How does an antibody grip a surface with more charge than grease? This site, on a helix-hairpin-helix domain-containing protein from a Gammaproteobacteria bacterium, combines glycine-rich loops with helices studded with basic and acidic residues. Polar groups brought against it give up water and need new partners in return.

Target sequence: MNLKNLFFAIALSIASAASWAGPVNINKADAVTLAAEIKGVGDKRAQAIVQYREEHGDFKSVDELANIKGIGEKIVDKNRENLIVSEEKK

Starting antibody Fv, heavy and light variable domains: VH: QVQLVQSGGEVKKPGASVKVSCKASGYTFTNDKISWVRQAPGQGLEWMGWIYTKKGYTKYAQKVQGRVSMTIDTHTSTANMELRSLRSDDTAVYYCAKEEDEGDEDDDDEGELVWGQGTTVTVSS VL: DVVMTQSPLSLPVTLGQPASISCRSSQSFNPIYTDIYLSWFQQRPGQSPRRLIYKVSKLDSGVPDRFSGSGSGTDFTLKISRVEAEDVGVYYCMQETRLPSTFGGGTKVEIK

Predicted starting complex, target first:
């Protein structure tokens, strides 16, 4: 394996890890990711998030999570810095 | 023991506004959800909406959307519901109810639900 | 909106006998992976409502164990194993699984 191919493979792995780092998009993340990344949200509440957005369309704000029974302002506020509804543009 | 004490009954004319207060005694609203429910004479219960006390996030029933405002005063531990442009079919007993906002993962147990005593609002010409 | 239909509208009962109240929803509440937020309330004459049951079958704090709830899909039931004089009042089911929260029309329980 030549040095160029090794460097590209390492850079690709780092880029893949970096592309998954950062806030959780509540309109795109699957239930497994939501349960893992949102404090106070386990498997049942994560499924409720997915079901809610499938029935009502994308969340327009993180605060709309509180429309789901079992998720209130306390959970939303605890996770606010880790949650987004759309990817930020640079 | 938490008690919710609501403001006194009111008689209003159509087109006026009413503000019903709901004060917690022995408790400070911190992480709570306050629901408002009304009951017209001889009728069943009707959900009007709720407000969370931490940041004031609200949800209103479609029937009253645009005419209702729910607010929290944390210094006095008081929830307020204002209903504007009153109609005769807004005549009802208005209840507030309080539950704790749960922050735990998938907890099966819900906290206590406490009701106010009700406030009679009569809308007549 | 989810419509909750209760039956019977009026339920005369004999002290010490069982009673059963039915609540049917216009939409199914049987998602495999989420809770069903179906509650039962009691309103005694001249009083505020009191929650008896939450999440279909869970007994609220301070509620006697003669009350029980069951059901799935569209059909839910509140049972009183042995009716006592204090059980007189109107009983309501309520769903909060889908917004807006909606109540059933009520079932009036009276002692014969």
């Amino acid at each position: 394996m030549n040095l160029k191919n090794l460097f590209f493979a390492i850079a690709l792995s780092i880029a893949s890890a970096a592309s998954w780092a950062g806030p959780v998009n509540i309109n795109k993340a699957d239930a497994v990711t939501l349960a893992a990344e949102i404090k106070g949200v386990g498997d049942k509440r994560a499924q409720a998030i997915v079901q809610y957005r499938e029935e009502h369309g994308d969340f327009k704000s993180v605060d709309e999570l509180a429309n789901i029974k079992g998720i209130g302002e306390k959970i939303v506020d605890k996770n606010r810095e880790n949650l987004i509804v759309s990817e930020e543009k640079k | 023991q938490v008690q919710l004490v609501q403001s006194g009954g009111e008689v209003k004319k159509p087109g006026a506004s009413v503000k019903v207060s709901c004060k917690a005694s022995g408790y400070t609203f911190t992480n709570d959800k306050i629901s408002w429910v009304r009951q017209a004479p001889g009728q069943g219960l009707e959900w009007m909406g709720w407000i969370y006390t931490k940041k004031g996030y609200t949800k209103y029933a479609q029937k009253v959307q645009g005419r209702v405002s729910m607010t929290i005063d944390t210094h006095t531990s008081t929830a307020n519901m204002e209903l504007r442009s009153l109609r005769s079919d807004d005549t009802a007993v208005y209840y507030c109810a309080k539950e704790e906002d749960e922050g735990d993962e998938d907890d099966d147990d819900e906290g206590e639900l406490v009701w106010g005593q009700g406030t009679t609002v009569t809308v007549s010409s | 909106d989810v419509v909750m239909t209760q039956s019977p509208l009026s339920l005369p009962v004999t002290l010490g006998q069982p009673a059963s109240i039915s609540c049917r929803s216009s939409q199914s509440f049987n998602p495999i992976y989420t809770d069903i937020y179906l509650s039962w309330f009691q309103q005694r004459p001249g009083q505020s409502p009191r929650r008896l049951i939450y999440k279909v079958s869970k007994l609220d704090s301070g509620v006697p164990d003669r009350f029980s709830g069951s059901g799935s899909g569209t059909d839910f039931t509140l049972k009183i194993s042995r009716v006592e004089a204090e059980d007189v009042g109107v009983y309501y089911c309520m769903q909060e699984t889908r917004l807006p929260s909606t109540f059933g029309g009520g079932t009036k329980v009276e002692i014969k």

All structures and binding effects here are model predictions, and experiments might show otherwise. H: and L: mark the antibody's heavy and light chains, and residues without a prefix belong to the target. Numbering is sequential along each chain. Each variant is made from, and compared with, the current lead, initially the starting antibody.

## Variant 1

Q: Is H:Y52F + H:Y57L + H:G103I likely to make the binder stickier?

A: No, binding is likely about unchanged, and the starting design remains the current lead. In CDR-H2, H:F52 keeps the tyrosine's contacts with A66, G72 and E73, suggesting that the hydroxyl is dispensable. H:L57 stays against D63 but loses A66 and the hydrogen bond to N67. In CDR-H3, H:I103 gains backbone hydrogen bonds with R45 and G70, while H:D101 loses its bonds to the E73 and K74 backbone and H:E102 picks up the one to K74. These gains and losses may cancel.

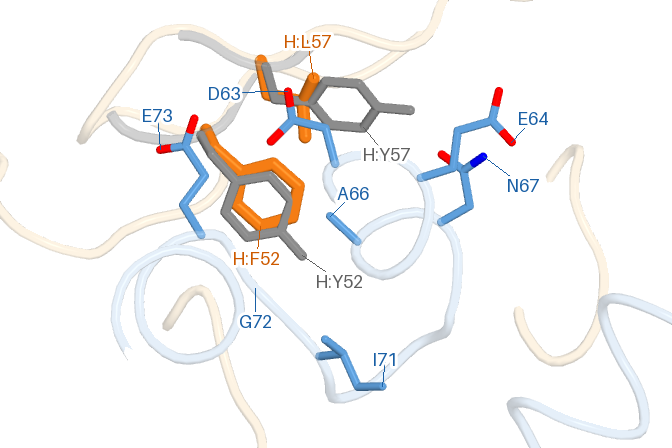
H:Y57L and H:Y52F near A66, N67 and E73, with old side chains in gray, new ones in orange and target residues in blue. Only one of the repeated predictions is pictured each time, with dashes for its possible hydrogen bonds; only those that persist from model to model count as bonds in the text.

## Variant 2

Q: In which direction does H:D107N + L:Y37I shift predicted affinity?

A: Sharply downward, so neither swap is kept. In the current lead, H:D107 in CDR-H3 has no stable partner, while L:Y37 in CDR-L1 lies against K69. The variant cannot be placed reliably on the target, so its contacts are unknown. Branched isoleucine may support a lysine less well than a flat ring does, though the lost negative charge could also matter.

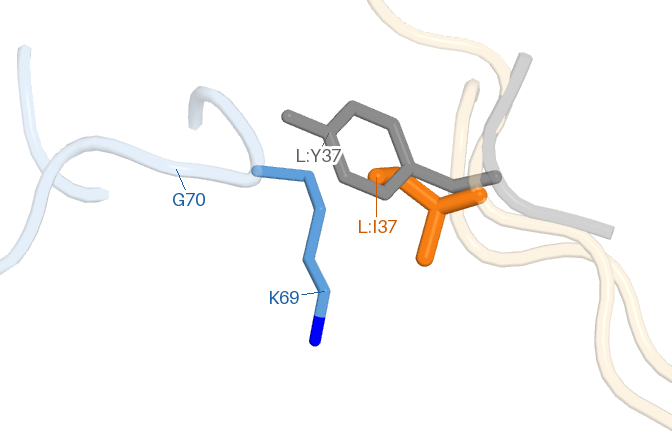
L:Y37I beside K69 and G70, with the variant laid onto the earlier design's pose.

## Variant 3

Q: Is H:W50Q + H:K55P + H:D101N predicted to be beneficial, detrimental or neutral?

A: Strongly detrimental, and the current lead stays. Before the swaps, H:W50 rests on N67, H:K55 forms a salt bridge with D77, and H:D101 hydrogen-bonds to the backbone of E73 and K74. Afterward, no trustworthy binding arrangement emerges. A large ring and two charges disappear together, and proline may distort CDR-H2, so the blame cannot be assigned.

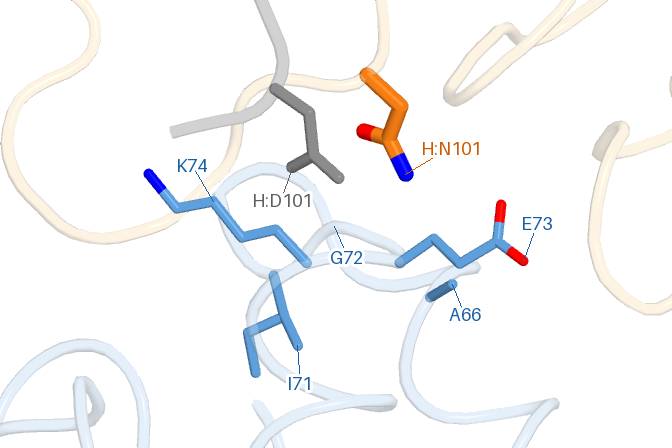
H:D101N near G72, E73 and K74.

## Variant 4

Q: What does H:Y52M + H:E102R do to complex formation?

A: Complex formation is predicted to be disfavoured, and both swaps are dropped. H:Y52 spans A66, G72 and E73, whereas H:M52 reaches only E73. A flexible chain probably covers this patch less well than a ring. H:E102 only grazes K74 and I75, and H:R102 finds no lasting partner, perhaps because it brings positive charge toward lysines. H:N31 also loses contact with K74.

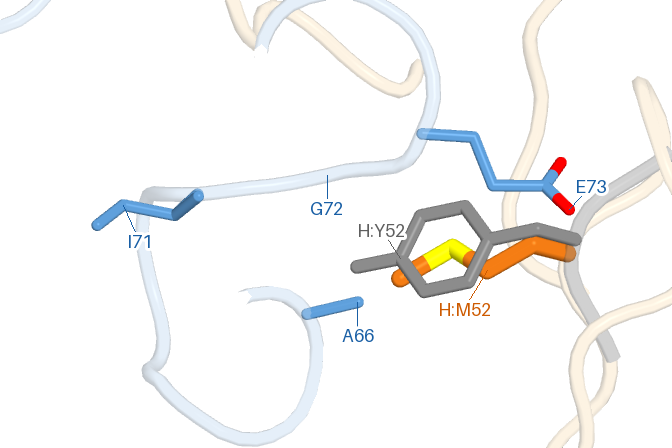
H:Y52M near A66, G72 and E73.

## Variant 5

Q: Is predicted binding lower or higher after H:N31D + H:E99T + H:D101G?

A: Much lower, leaving the current lead in place. H:N31 in CDR-H1 originally touches K74, H:E99 pairs with K69, and H:D101 binds the E73 and K74 backbone. The model finds no convincing placement for the variant. Removing both CDR-H3 carboxylates plausibly costs more than a new acid near K74 can repay.

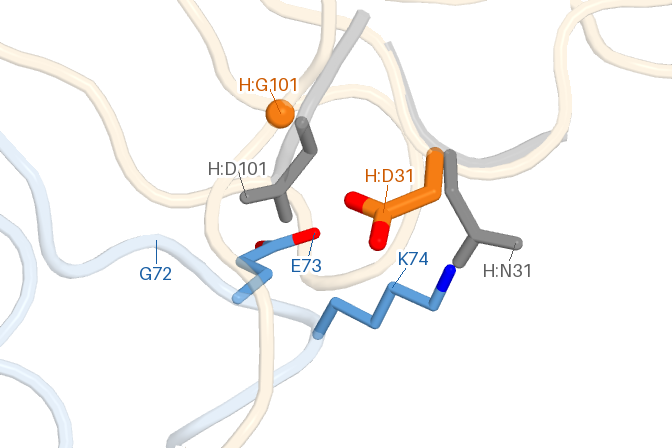
H:D101G and H:N31D near G72, E73 and K74, with the variant laid onto the earlier design's pose.

## Variant 6

Q: With H:E102Y + L:Y37F, is the binder expected to hold on more firmly?

A: Yes, more firmly, and this variant becomes the current lead. Where H:E102 merely brushes K74 and I75, H:Y102 lies along K69, G70, I71 and G72 and hydrogen-bonds to K69. Glycines leave the backbone exposed, which may let a flat ring settle close. L:F37 retains the tyrosine's contact with K69. The new contacts point toward H:Y102 as the source of the gain, although the swaps are not tested separately.

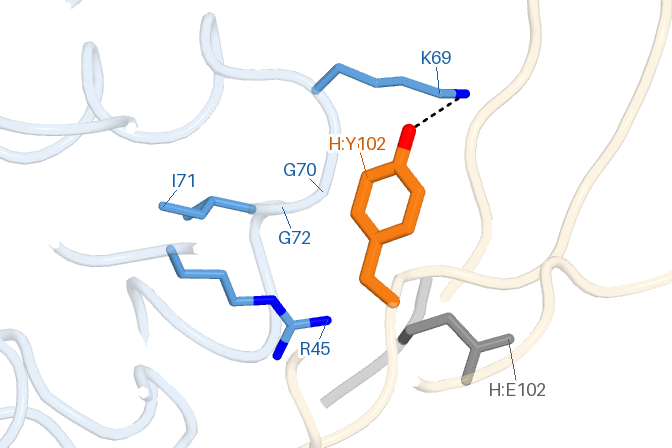
H:E102Y beside K69, G70, I71 and G72.

## Variant 7

Q: Is H:K55R + H:Y57L likely to make the binder stickier?

A: Yes, likely stickier, and both swaps enter the current lead. H:K55 forms a salt bridge with D77, while H:R55 bridges to both D63 and D77, despite lying near the positive R80. Arginine's broad charged tip seems suited to these acids. H:L57 keeps D63 and the backbone hydrogen bond to E73 but gives up A66 and N67. The salt bridges from H:K54 to D77 and from H:D107 to K44 also go, so the net gain may reflect a trade between contacts.

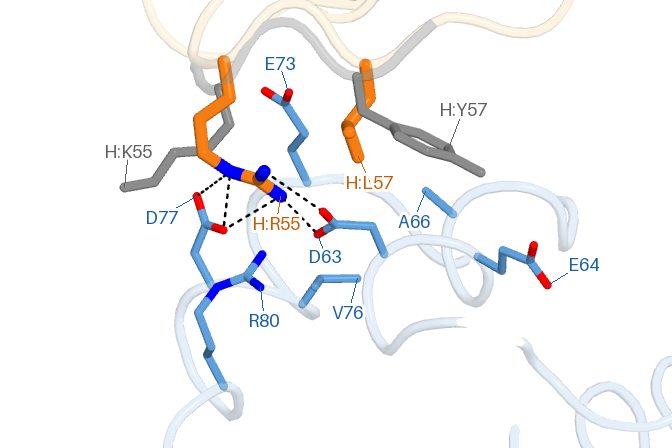
H:K55R and H:Y57L near D63, E73, D77 and R80.

## Variant 8

Q: Which way does H:Y52H + H:D101S move predicted affinity?

A: Steeply downward, and neither swap is retained. H:H52 gains a hydrogen bond to the A66 backbone but loses the tyrosine's contact with G72. H:S101 only skims G72 and E73, without the aspartate's hydrogen bonds to the E73 and K74 backbone. Those residues begin a helix, where exposed backbone NH groups typically welcome a carboxylate, and short, neutral serine is probably a poor substitute. H:G56 also loses its bond to E73.

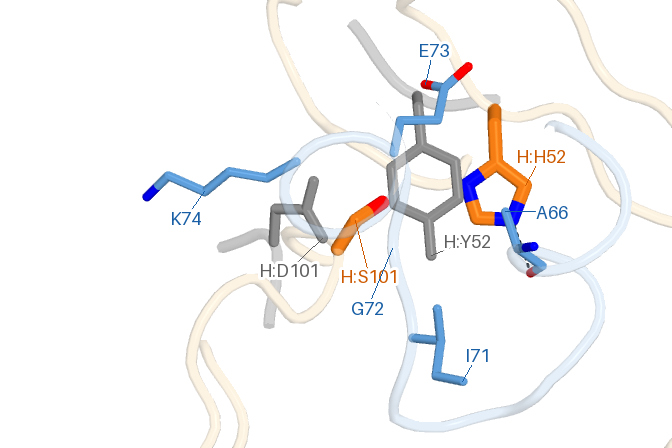
H:Y52H and H:D101S near A66, G72, E73 and K74.

## Variant 9

Q: Which predicted label fits H:Y52F + H:G103V + L:F37Y: beneficial, detrimental or neutral?

A: Beneficial, and all three swaps pass into the current lead, restoring the original L:Y37. H:F52 still touches G72 and E73, H:V103 keeps the glycine's backbone hydrogen bond to R45, and L:Y37 still rests on K69. These unchanged contacts do not explain the gain. Elsewhere, H:K54 recovers its salt bridge with D77 and H:D104 meets G40, while H:Y102 loses G72. Valine might stiffen CDR-H3, but that is conjecture.

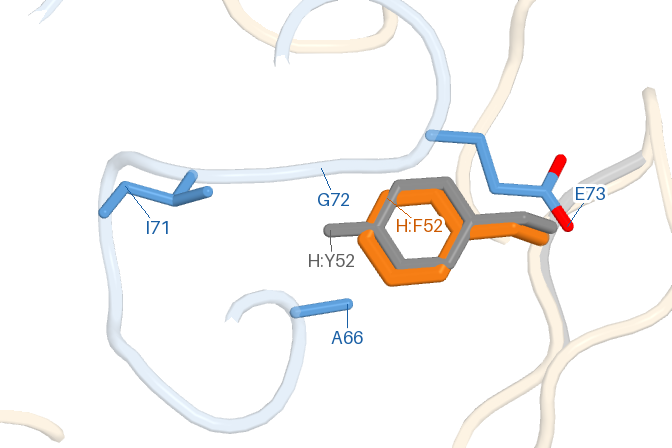
H:Y52F near A66, G72 and E73.

## Variant 10

Q: How does H:G56L + H:D104T affect complex formation?

A: It is predicted to be heavily disfavoured, so the current lead stands. H:D104 touches G40 and pairs with K78, and neutral H:T104 exchanges both for a backbone hydrogen bond to R45. Neighbouring H:E105 loses its bonds to G40 and G42. H:L56 preserves the glycine's backbone bond to E73, so the visible damage centres on CDR-H3, though strain in CDR-H2 cannot be excluded.

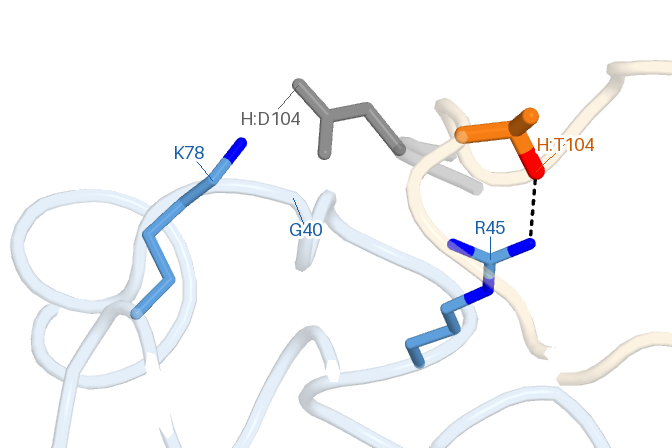
H:D104T near G40, R45 and K78.

## Variant 11

Q: Is binding expected to be lower or higher after H:F52W + L:Y37P?

A: Far lower, and the pair is discarded. H:W52 adds A66 to the phenylalanine's contacts with G72 and E73, but H:W50 loses A66 and H:L57 loses its backbone bond to E73. The larger ring may crowd its neighbours. L:P37 still touches K69, though it lacks an aromatic face and may bend CDR-L1. The positive L:R51 also now sits close to K69, a possible source of repulsion.

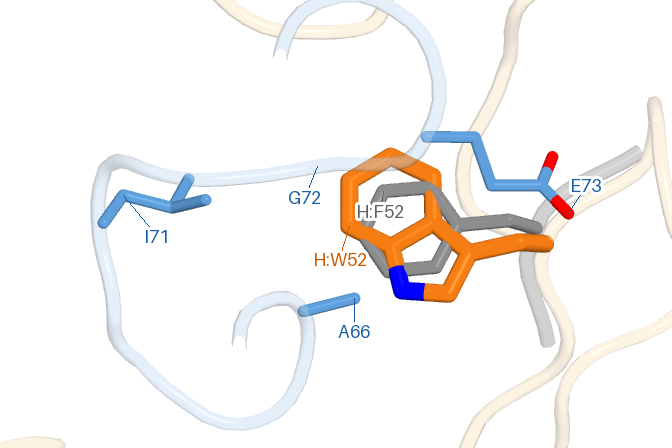
H:F52W near A66, G72 and E73.

## Variant 12

Q: With H:N31D + H:L57A + L:L99V, is the binder expected to grip more firmly?

A: No, much less firmly, and the current lead is unchanged. H:D31 touches K74 as the asparagine does, without forming a salt bridge. H:A57 keeps E73 but no longer reaches D63. In CDR-L3, L:V99 retains the leucine's contact with N67 and adds the target's Y52. Meanwhile, H:Y102 comes away from K69. Shortening both leucines may shift how the antibody sits, but no single swap is isolated.

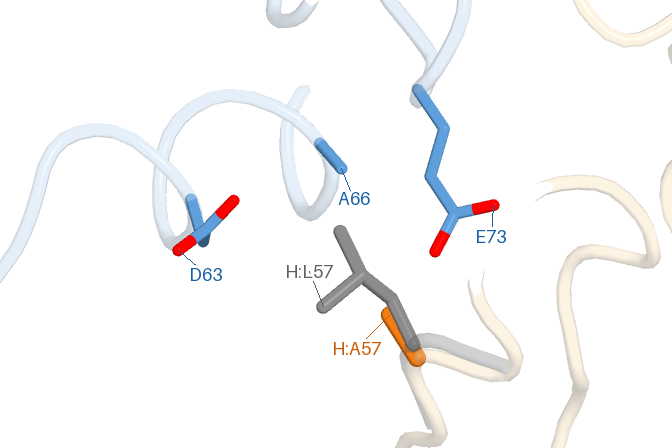
H:L57A near D63, A66 and E73.

## Variant 13

Q: Is H:D104Q + L:D35E likely to make the binder stickier?

A: No, likely less sticky, so neither swap is adopted. H:Q104 loses the aspartate's G40 contact and K78 salt bridge and only grazes R45. H:D108 also loses its salt bridge with R45. In CDR-L1, L:E35 pairs with K44 just as L:D35 does. Together with the threonine variant, this suggests that negative charge matters at H:104.

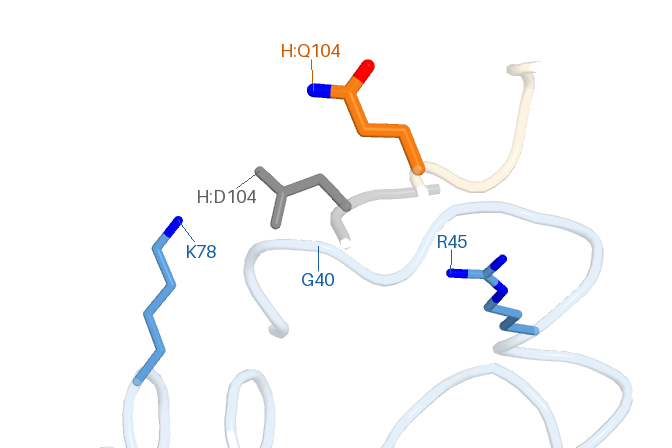
H:D104Q near G40, R45 and K78.

## Variant 14

Q: In which direction does H:G56K + L:Y33K shift predicted affinity?

A: In neither direction to any clear degree, and the current lead is retained. H:K56 keeps the backbone hydrogen bond to E73, so glycine appears not to be essential there. L:Y33 in CDR-L1 rests on Q47, whereas L:K33 makes only glancing contact with D43, K44 and Q47. A new backbone bond from L:P31 to K44 may compensate, or the ring may contribute little.

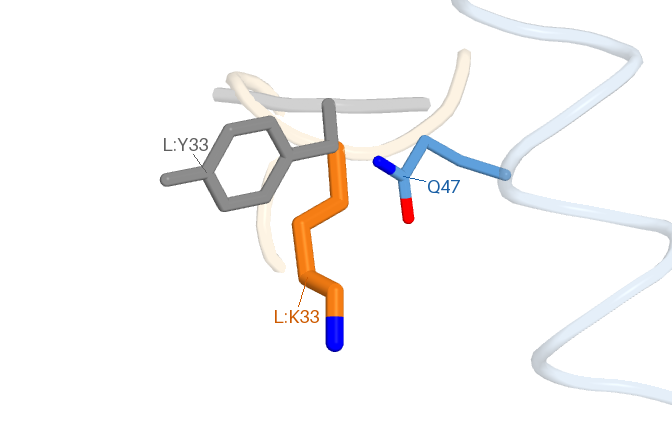
L:Y33K beside Q47.

## Variant 15

Q: Is H:D101Q + H:D108E predicted to be beneficial, detrimental or neutral?

A: Severely detrimental, and both swaps are left behind. H:Q101 scarcely reaches G72 and loses the aspartate's hydrogen bonds to the E73 and K74 backbone. H:E108 keeps its charge but loses the salt bridge with R45, suggesting that length matters too. H:Y102 again separates from K69.

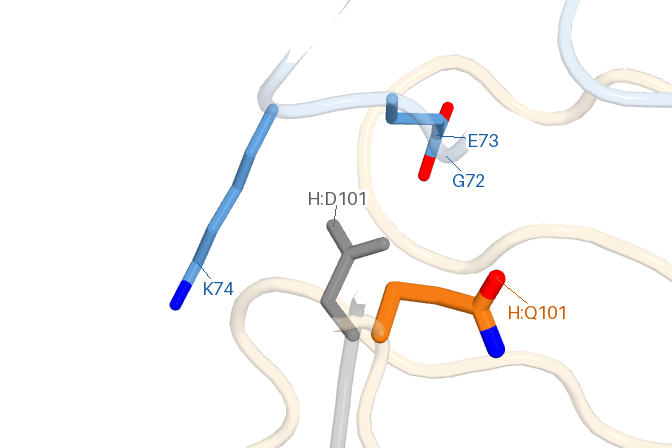
H:D101Q near G72, E73 and K74.

## What this target wants

The best design overall is variant 9, which is predicted to bind far better than the start and has a confidently modelled interface. It carries H:Y52F + H:K55R + H:Y57L + H:E102Y + H:G103V, with the original light chain.

Final sequence: VH: QVQLVQSGGEVKKPGASVKVSCKASGYTFTNDKISWVRQAPGQGLEWMGWIFTKRGLTKYAQKVQGRVSMTIDTHTSTANMELRSLRSDDTAVYYCAKEEDYVDEDDDDEGELVWGQGTTVTVSS VL: DVVMTQSPLSLPVTLGQPASISCRSSQSFNPIYTDIYLSWFQQRPGQSPRRLIYKVSKLDSGVPDRFSGSGSGTDFTLKISRVEAEDVGVYYCMQETRLPSTFGGGTKVEIK

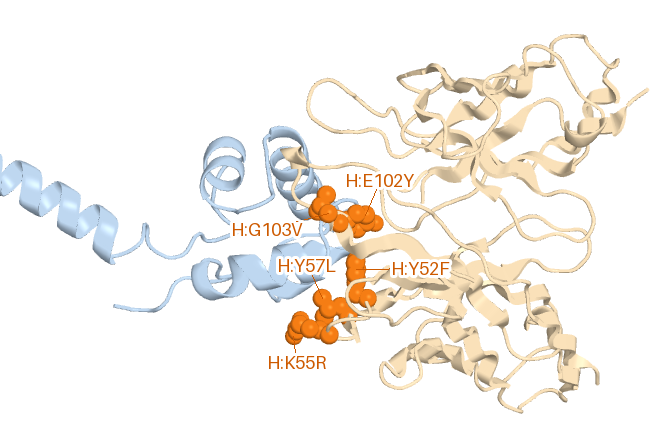
The whole final complex, with the target in pale blue, the binder in pale orange and side chains that differ from the start as orange spheres.

The predictions favour acids facing the target's exposed backbone and basic residues. H:D101 has the most consistent support, since every variant replacing it fares far worse, though always alongside other swaps. Aspartate also appears preferred at H:104, opposite K78, and at H:108, opposite R45. In the final model, H:E105 binds the backbone of G42, K44 and R45, H:E99 and L:E96 pair with K69, and an acid at L:35 meets K44.

Around the K69 to G72 loop, the models favour flat rings: tyrosine at H:102, and phenylalanine or tyrosine at H:52 and L:37. Toward the acidic patch, they favour positive charge, with H:R55 meeting D63 and H:K54 meeting D77. Leucine at H:57 keeps contact with D63, while the CDR-H2 backbone holds E73.

The predictions argue against neutralising the contacting CDR-H3 acids, placing methionine, histidine or tryptophan at H:52, removing the ring at L:37, or trimming H:57 to alanine. Because every variant combines swaps, these preferences are inferences about individual positions.